The surface covered by this binder, on a DsrE family protein, was mostly loop: a stretch near the target's N terminus with several aromatic side chains between acidic ones, and beside it a polar patch of glutamine, asparagine and lysine that extended onto helices.

Target sequence: MKSTLLGLSLTLLTTFSHAEQTKPAIEGFGFYYDVPNHAPIAEQATFKVVFDVADAAQKGKQNNSINSLARFINMHIAHGVKPENIQLALVVHGGASVDLLENSFYKQRFNSDNKNQQLISQLLAHNTVVYVCGQSATHMKVKQEQLIPGVQMALSAMTAHALLQQQGYTLNPF

The starting design was an 80-residue minibinder: MSREERQRRKQVLIDEIDAIAPKYPDAVVAALRKIGIHFTPTSDYSTAEKADRIKKMLDDDDIPEEDLRRLLAVLRELFK

All structures and outcomes here were computed, and none was confirmed by experiment.

In the starting model, the binder loop from G36 to T42 lay along target residues E27 to D34, while the binder's third helix faced target F31, Q62, N64, N67 and K115. Each trial was built on the best design so far, the incumbent, and compared with it.

## Trial 1: position 38

The first change was H to K at position 38, and the predicted outcome for binding was a decline. Binder H38, in the loop, had rested against target Y32 and D34, with a backbone hydrogen bond to Y32 and a further hydrogen bond to D34. With lysine, the binder could not be placed reliably. A positive charge near an aspartate looks attractive, but a flexible lysine probably could not reproduce the fit of the flat, polar ring. The starting design stayed the incumbent.

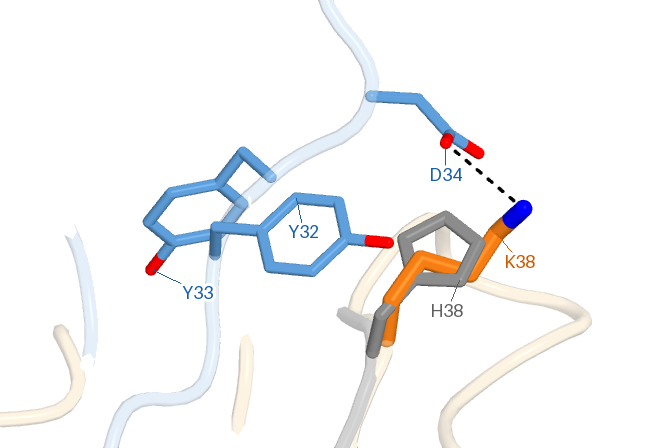
H to K at position 38, with the old side chain in gray, the new one in orange, and target Y32, Y33 and D34 in blue. Throughout, dashed lines are the polar contacts of just the one model drawn; the description keeps to bonds found in a majority of the models.

## Trial 2: positions 37, 39 and 61

Following I to P at position 37, F to L at position 39 and D to L at position 61, predicted affinity fell sharply relative to the incumbent. In the binder loop, I37 had contacted target F31 and Y33, and F39 had covered target G28, F29 and F31. Binder D61, on helix 3, had touched target F31 and hydrogen bonded to Q62 and N67. The variant had no dependable binding mode. All three changes bordered the same target ring, F31, but their effects could not be separated, and none was kept.

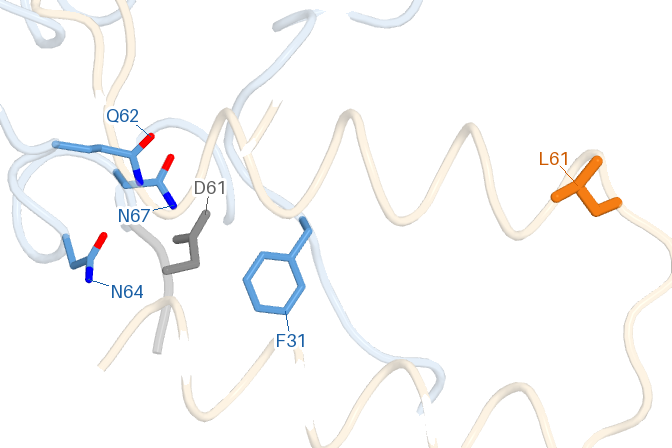
D to L at position 61, with the variant laid onto the earlier design's pose, near target F31, Q62, N64 and N67.

## Trial 3: position 61

The variant with D to Q at position 61 was predicted to keep roughly the incumbent's affinity. Glutamine still lay against target F31 and hydrogen bonded to N67, although the bond to Q62 disappeared. Elsewhere, binder D60 lost its backbone hydrogen bond to target N64, and binder D67 settled against target Y33. This suggested that position 61 could do without a negative charge if it still offered a suitable polar group. With no clear gain, aspartate stayed.

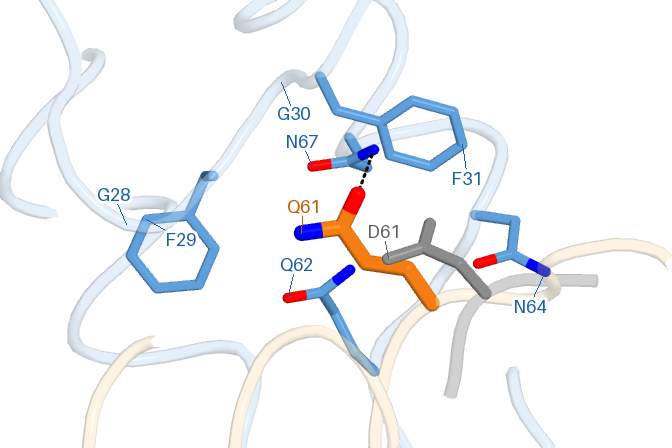
D to Q at position 61, shown with target residues including F31, Q62, N64 and N67.

## Trial 4: position 36

Per the model, G to A at position 36 probably lowered affinity by a large margin. Binder G36 had made a backbone-to-backbone hydrogen bond with target D34 at one end of the loop, and the alanine variant gave no trustworthy complex. Glycine can adopt backbone angles and fit spaces that other residues cannot, so even a methyl group may have disturbed this pairing. Glycine was retained.

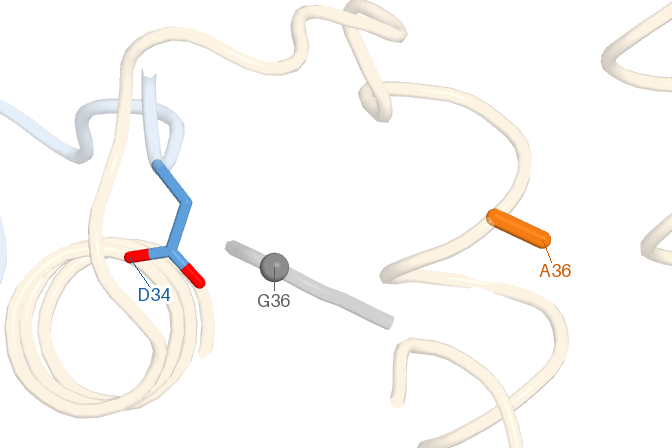
G to A at position 36 beside target D34, with the variant superimposed on the earlier design's pose.

## Trial 5: position 37

The binder was changed from I to S at position 37, and the result was a steep decline in predicted binding. Isoleucine had supplied a branched hydrocarbon surface for the rings of target F31 and Y33. With serine, the binder's placement became uncertain. A small polar side chain presumably left those rings without their hydrophobic partner, and the change was dropped.

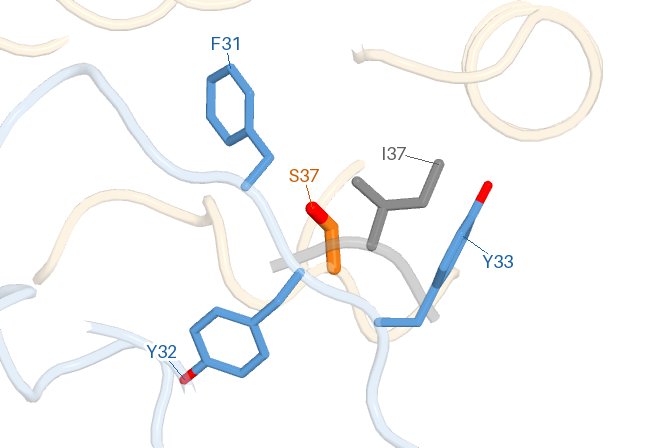
I to S at position 37, with target F31, Y32 and Y33.

## Trial 6: position 40

Computed affinity after T to V at position 40 was maintained at about the incumbent's level. This loop residue kept its backbone hydrogen bond with target G28, while its side-chain contact moved from target P24 to A25 and E27. Threonine and valine have nearly the same branched shape, so the hydroxyl appeared to contribute little here. The incumbent kept its threonine.

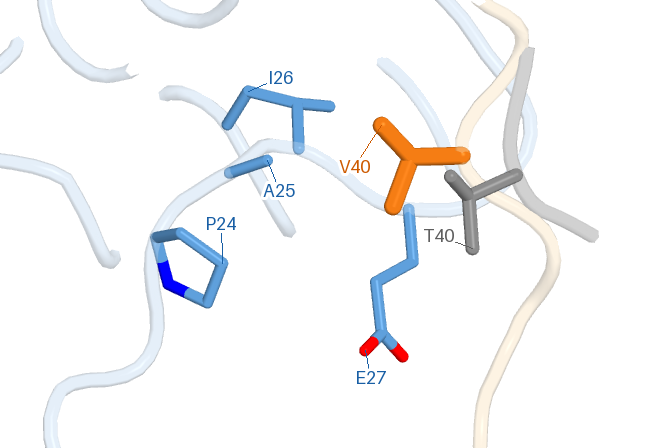
T to V at position 40, alongside target P24, A25, I26 and E27.

## Trial 7: position 38

The variant carrying H to L at position 38 was expected to lose a great deal of affinity. No reliable arrangement emerged to compare with histidine's contacts to target Y32 and D34. Leucine offers bulk, but it has no ring and its side chain cannot hydrogen bond to an aspartate. Taken with the lysine result, this suggested that the site preferred histidine's combination of flat shape and polarity. Histidine remained.

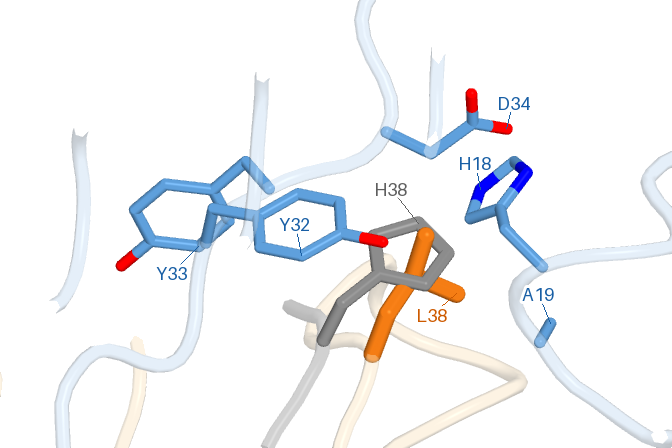
H to L at position 38, with target H18, A19, Y32, Y33 and D34.

## Trial 8: position 36

According to the model, G to K at position 36 probably weakened binding, and it was not kept. The complex was too uncertain to show whether the backbone bond to target D34 survived. Lysine cost less than alanine had, so size alone did not explain the losses. Both may have disfavored a conformation open to glycine, with attraction to D34 perhaps compensating in part for lysine.

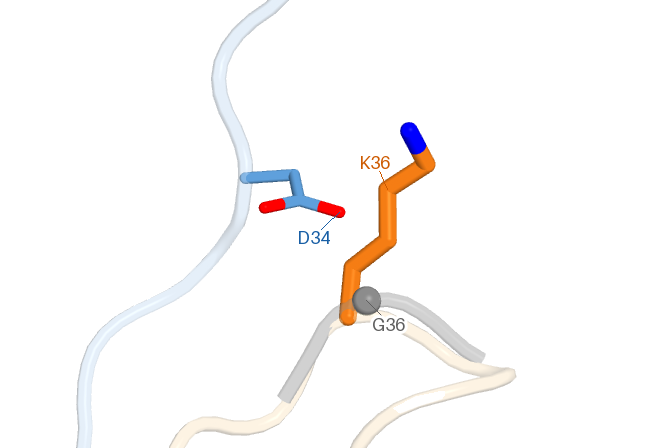
G to K at position 36 near target D34, with the variant overlaid on the earlier design's pose.

## Trial 9: position 42

The next change was T to P at position 42, and the predicted outcome was a large improvement. Threonine had touched target E27, whereas proline lay against both E27 and G28. Proline's ring restricts its own backbone, so it may have held the binder loop in a suitable shape while fitting closely against a target glycine, which has no side chain in the way. This variant became the incumbent.

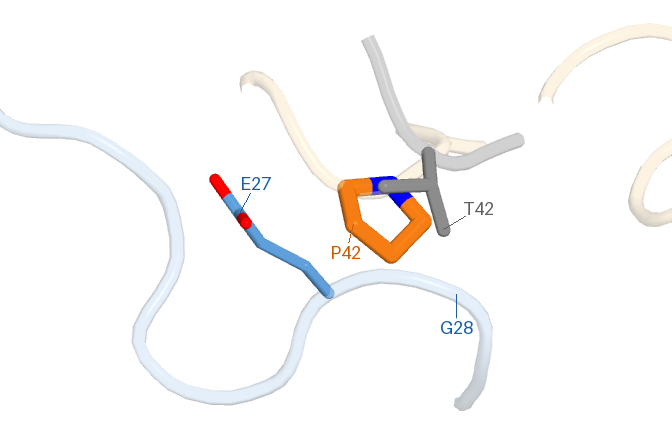
T to P at position 42, next to target E27 and G28.

## Trial 10: positions 3, 45 and 61

After R to W at position 3, Y to S at position 45 and D to T at position 61, modelled affinity decreased against the new incumbent. Binder position 3, on helix 1, had no persistent target contact either way, and loop residue Y45 had only grazed target Q118. Threonine at 61 still met target F31 but lacked the hydrogen bonds to Q62 and N67.

Binder S43 gained a hydrogen bond to target E27, while binder F39, P42 and D67 lost contacts with target F29, E27 and Y33, respectively. Threonine's short reach was a plausible cause of the decline, though it was not tested alone. All three changes were discarded.

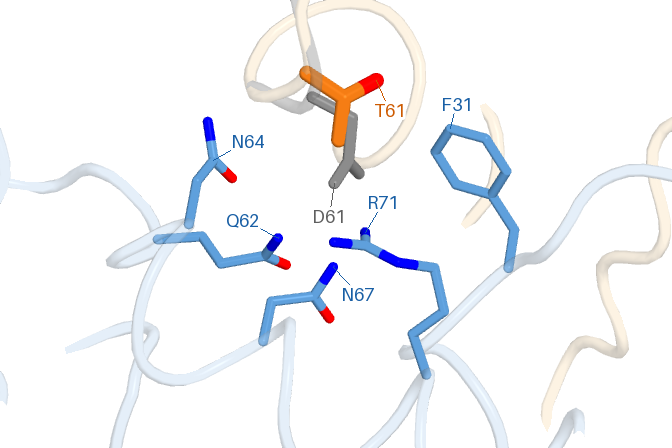
D to T at position 61, with target F31, Q62, N64, N67 and R71.

## Trial 11: position 53

The variant with R to S at position 53 was predicted to gain affinity. In the incumbent, this helix 3 arginine had leaned on target G28 and F29 and hydrogen bonded to Q62 and the G28 backbone. Serine only brushed G28, and binder F39 also lost its contact with target F29. The contacts did not explain the gain, although confining a long, charged side chain may have cost more than its bonds returned. Serine was carried forward along with binder P42.

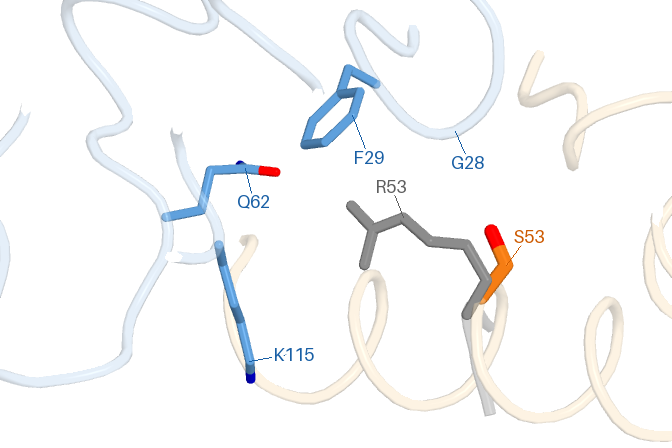
R to S at position 53, with target G28, F29, Q62 and K115.

## Trial 12: position 37

The model indicated that I to F at position 37 probably reduced affinity. Phenylalanine reached the same target residues, F31 and Y33, but binder M57 lost its contact with F31. The larger, rigid ring may have disturbed the neighboring packing. Since serine had also fared poorly, the position seemed to need the proper size as well as hydrophobicity, and isoleucine stayed.

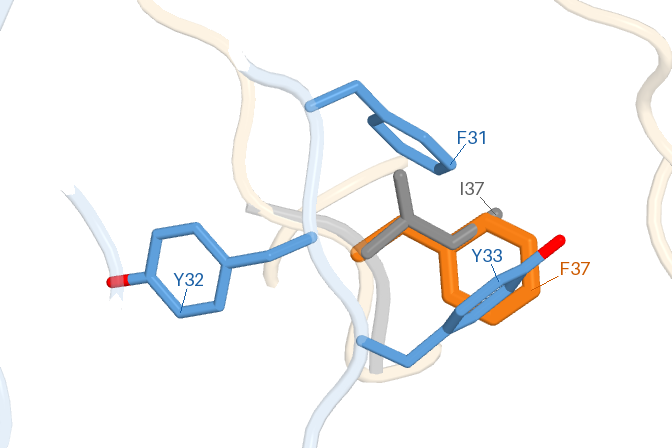
I to F at position 37, beside target F31, Y32 and Y33.

## Trial 13: position 61

The change of D to L at position 61 was now made alone, and predicted binding declined severely. Leucine preserved the contact with target F31 but could not hydrogen bond to Q62 or N67. Its binder neighbor D60 also lost its contact with target K61, its hydrogen bond to the Q62 backbone and its salt bridge with K115. Glutamine had been tolerated here while keeping the N67 bond, so the likely problem was a nonpolar group facing the target's amides. The incumbent was unchanged.

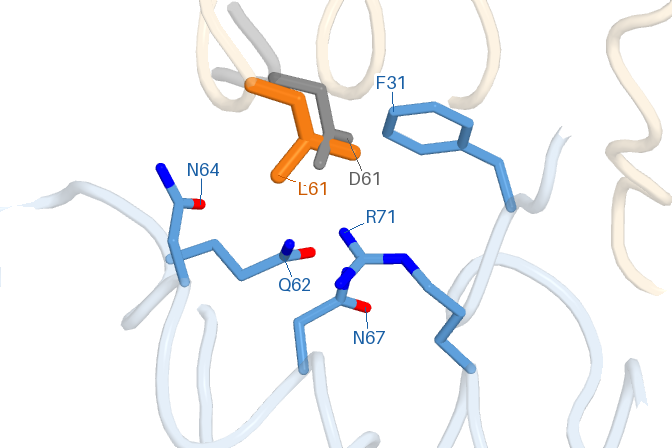
D to L at position 61, among target F31, Q62, N64, N67 and R71.

## Trial 14: positions 44, 56 and 59

With D to S at position 44, K to E at position 56 and D to E at position 59, predicted affinity increased over the incumbent. Binder K56, on helix 3, had sat against target K115, putting like charges together. Glutamate kept that contact and added a salt bridge.

Loop position 44 had no lasting target contact before or after, and position 59 lost a marginal one with target K61. Binder F39 regained target F29, while binder D60 lost its contacts with target K61 and the Q62 backbone. The charge reversal was the most natural explanation, but no variant isolated it. All three changes entered the incumbent.

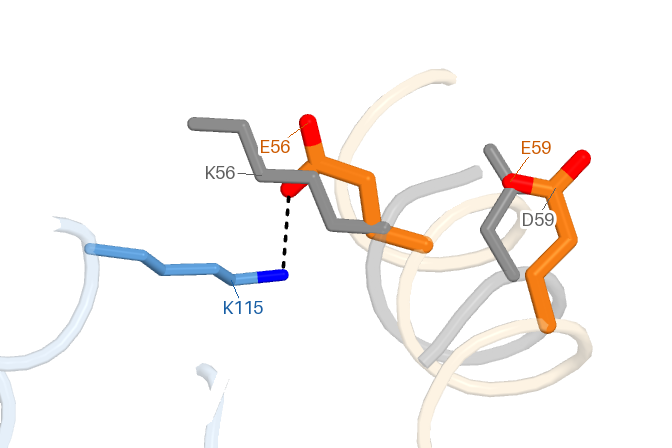
K to E at position 56 and D to E at position 59, with target K115.

## Trial 15: positions 57, 63 and 67

The variant combining M to A at position 57, I to L at position 63 and D to N at position 67 was expected to bind about as well as the incumbent. Alanine on helix 3 gave up most of methionine's contact with target F31, while leucine in the following loop touched that ring as isoleucine had. On helix 4, asparagine turned a faint contact with target Y33 into a hydrogen bond.

Binder E59 gained a salt bridge with target K61, and binder D62 a backbone hydrogen bond to target Y33. Binder D60 picked up target F31 but lost Q62, N64 and K115. Gains and losses may have cancelled, and the changes were not adopted.

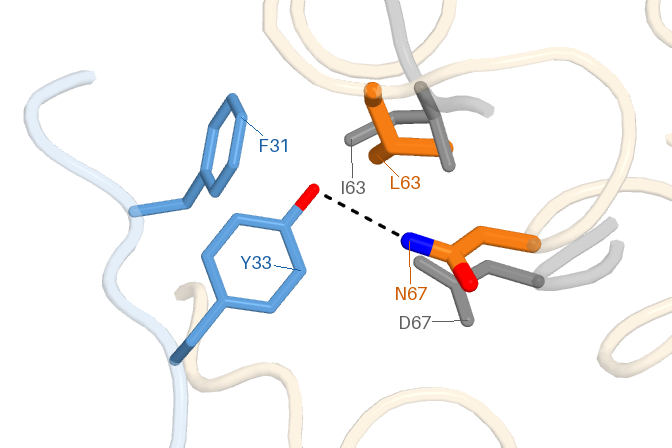
I to L at position 63 and D to N at position 67, with target F31 and Y33.

## What the predictions favored

The best design overall came from trial 14 and was predicted to bind far better than the start, with a confidently modelled interface. It carried T to P at position 42, D to S at position 44, R to S at position 53, K to E at position 56 and D to E at position 59.

Final sequence: MSREERQRRKQVLIDEIDAIAPKYPDAVVAALRKIGIHFTPPSSYSTAEKADSIKEMLEDDDIPEEDLRRLLAVLRELFK

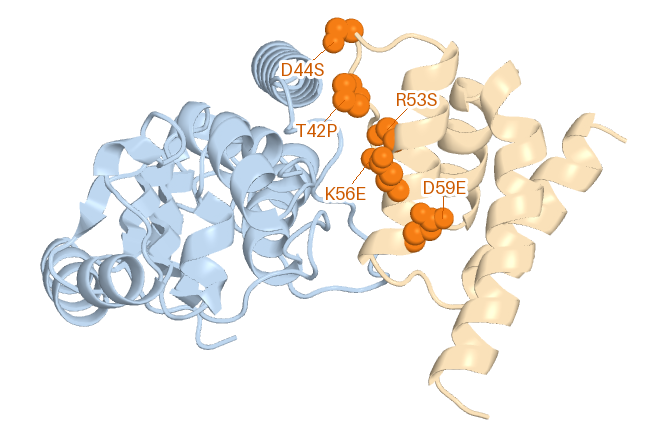
The whole final complex, with the target in pale blue, the binder in pale orange and side chains that differ from the start as orange spheres.

The predictions favored a binder loop that paired its backbone with target G28, Y32 and D34. Within that loop they preferred glycine at 36, a medium-sized hydrophobic isoleucine at 37, histidine's polar ring at 38 and proline at 42, while 40 accepted threonine or valine. Binder F39, M57 and I63 completed the hydrophobic cover around target F31, although none was varied alone.

On helix 3, the favored design had a small serine at 53, acidic residues at 56 and 60 facing target K115, and a polar side chain at 61 able to reach target N67, where aspartate and glutamine both served. The choices to avoid, by these predictions, were adding a side chain at 36, replacing the histidine at 38 with lysine or leucine, putting a small polar or bulky aromatic residue at 37, and making 61 hydrophobic.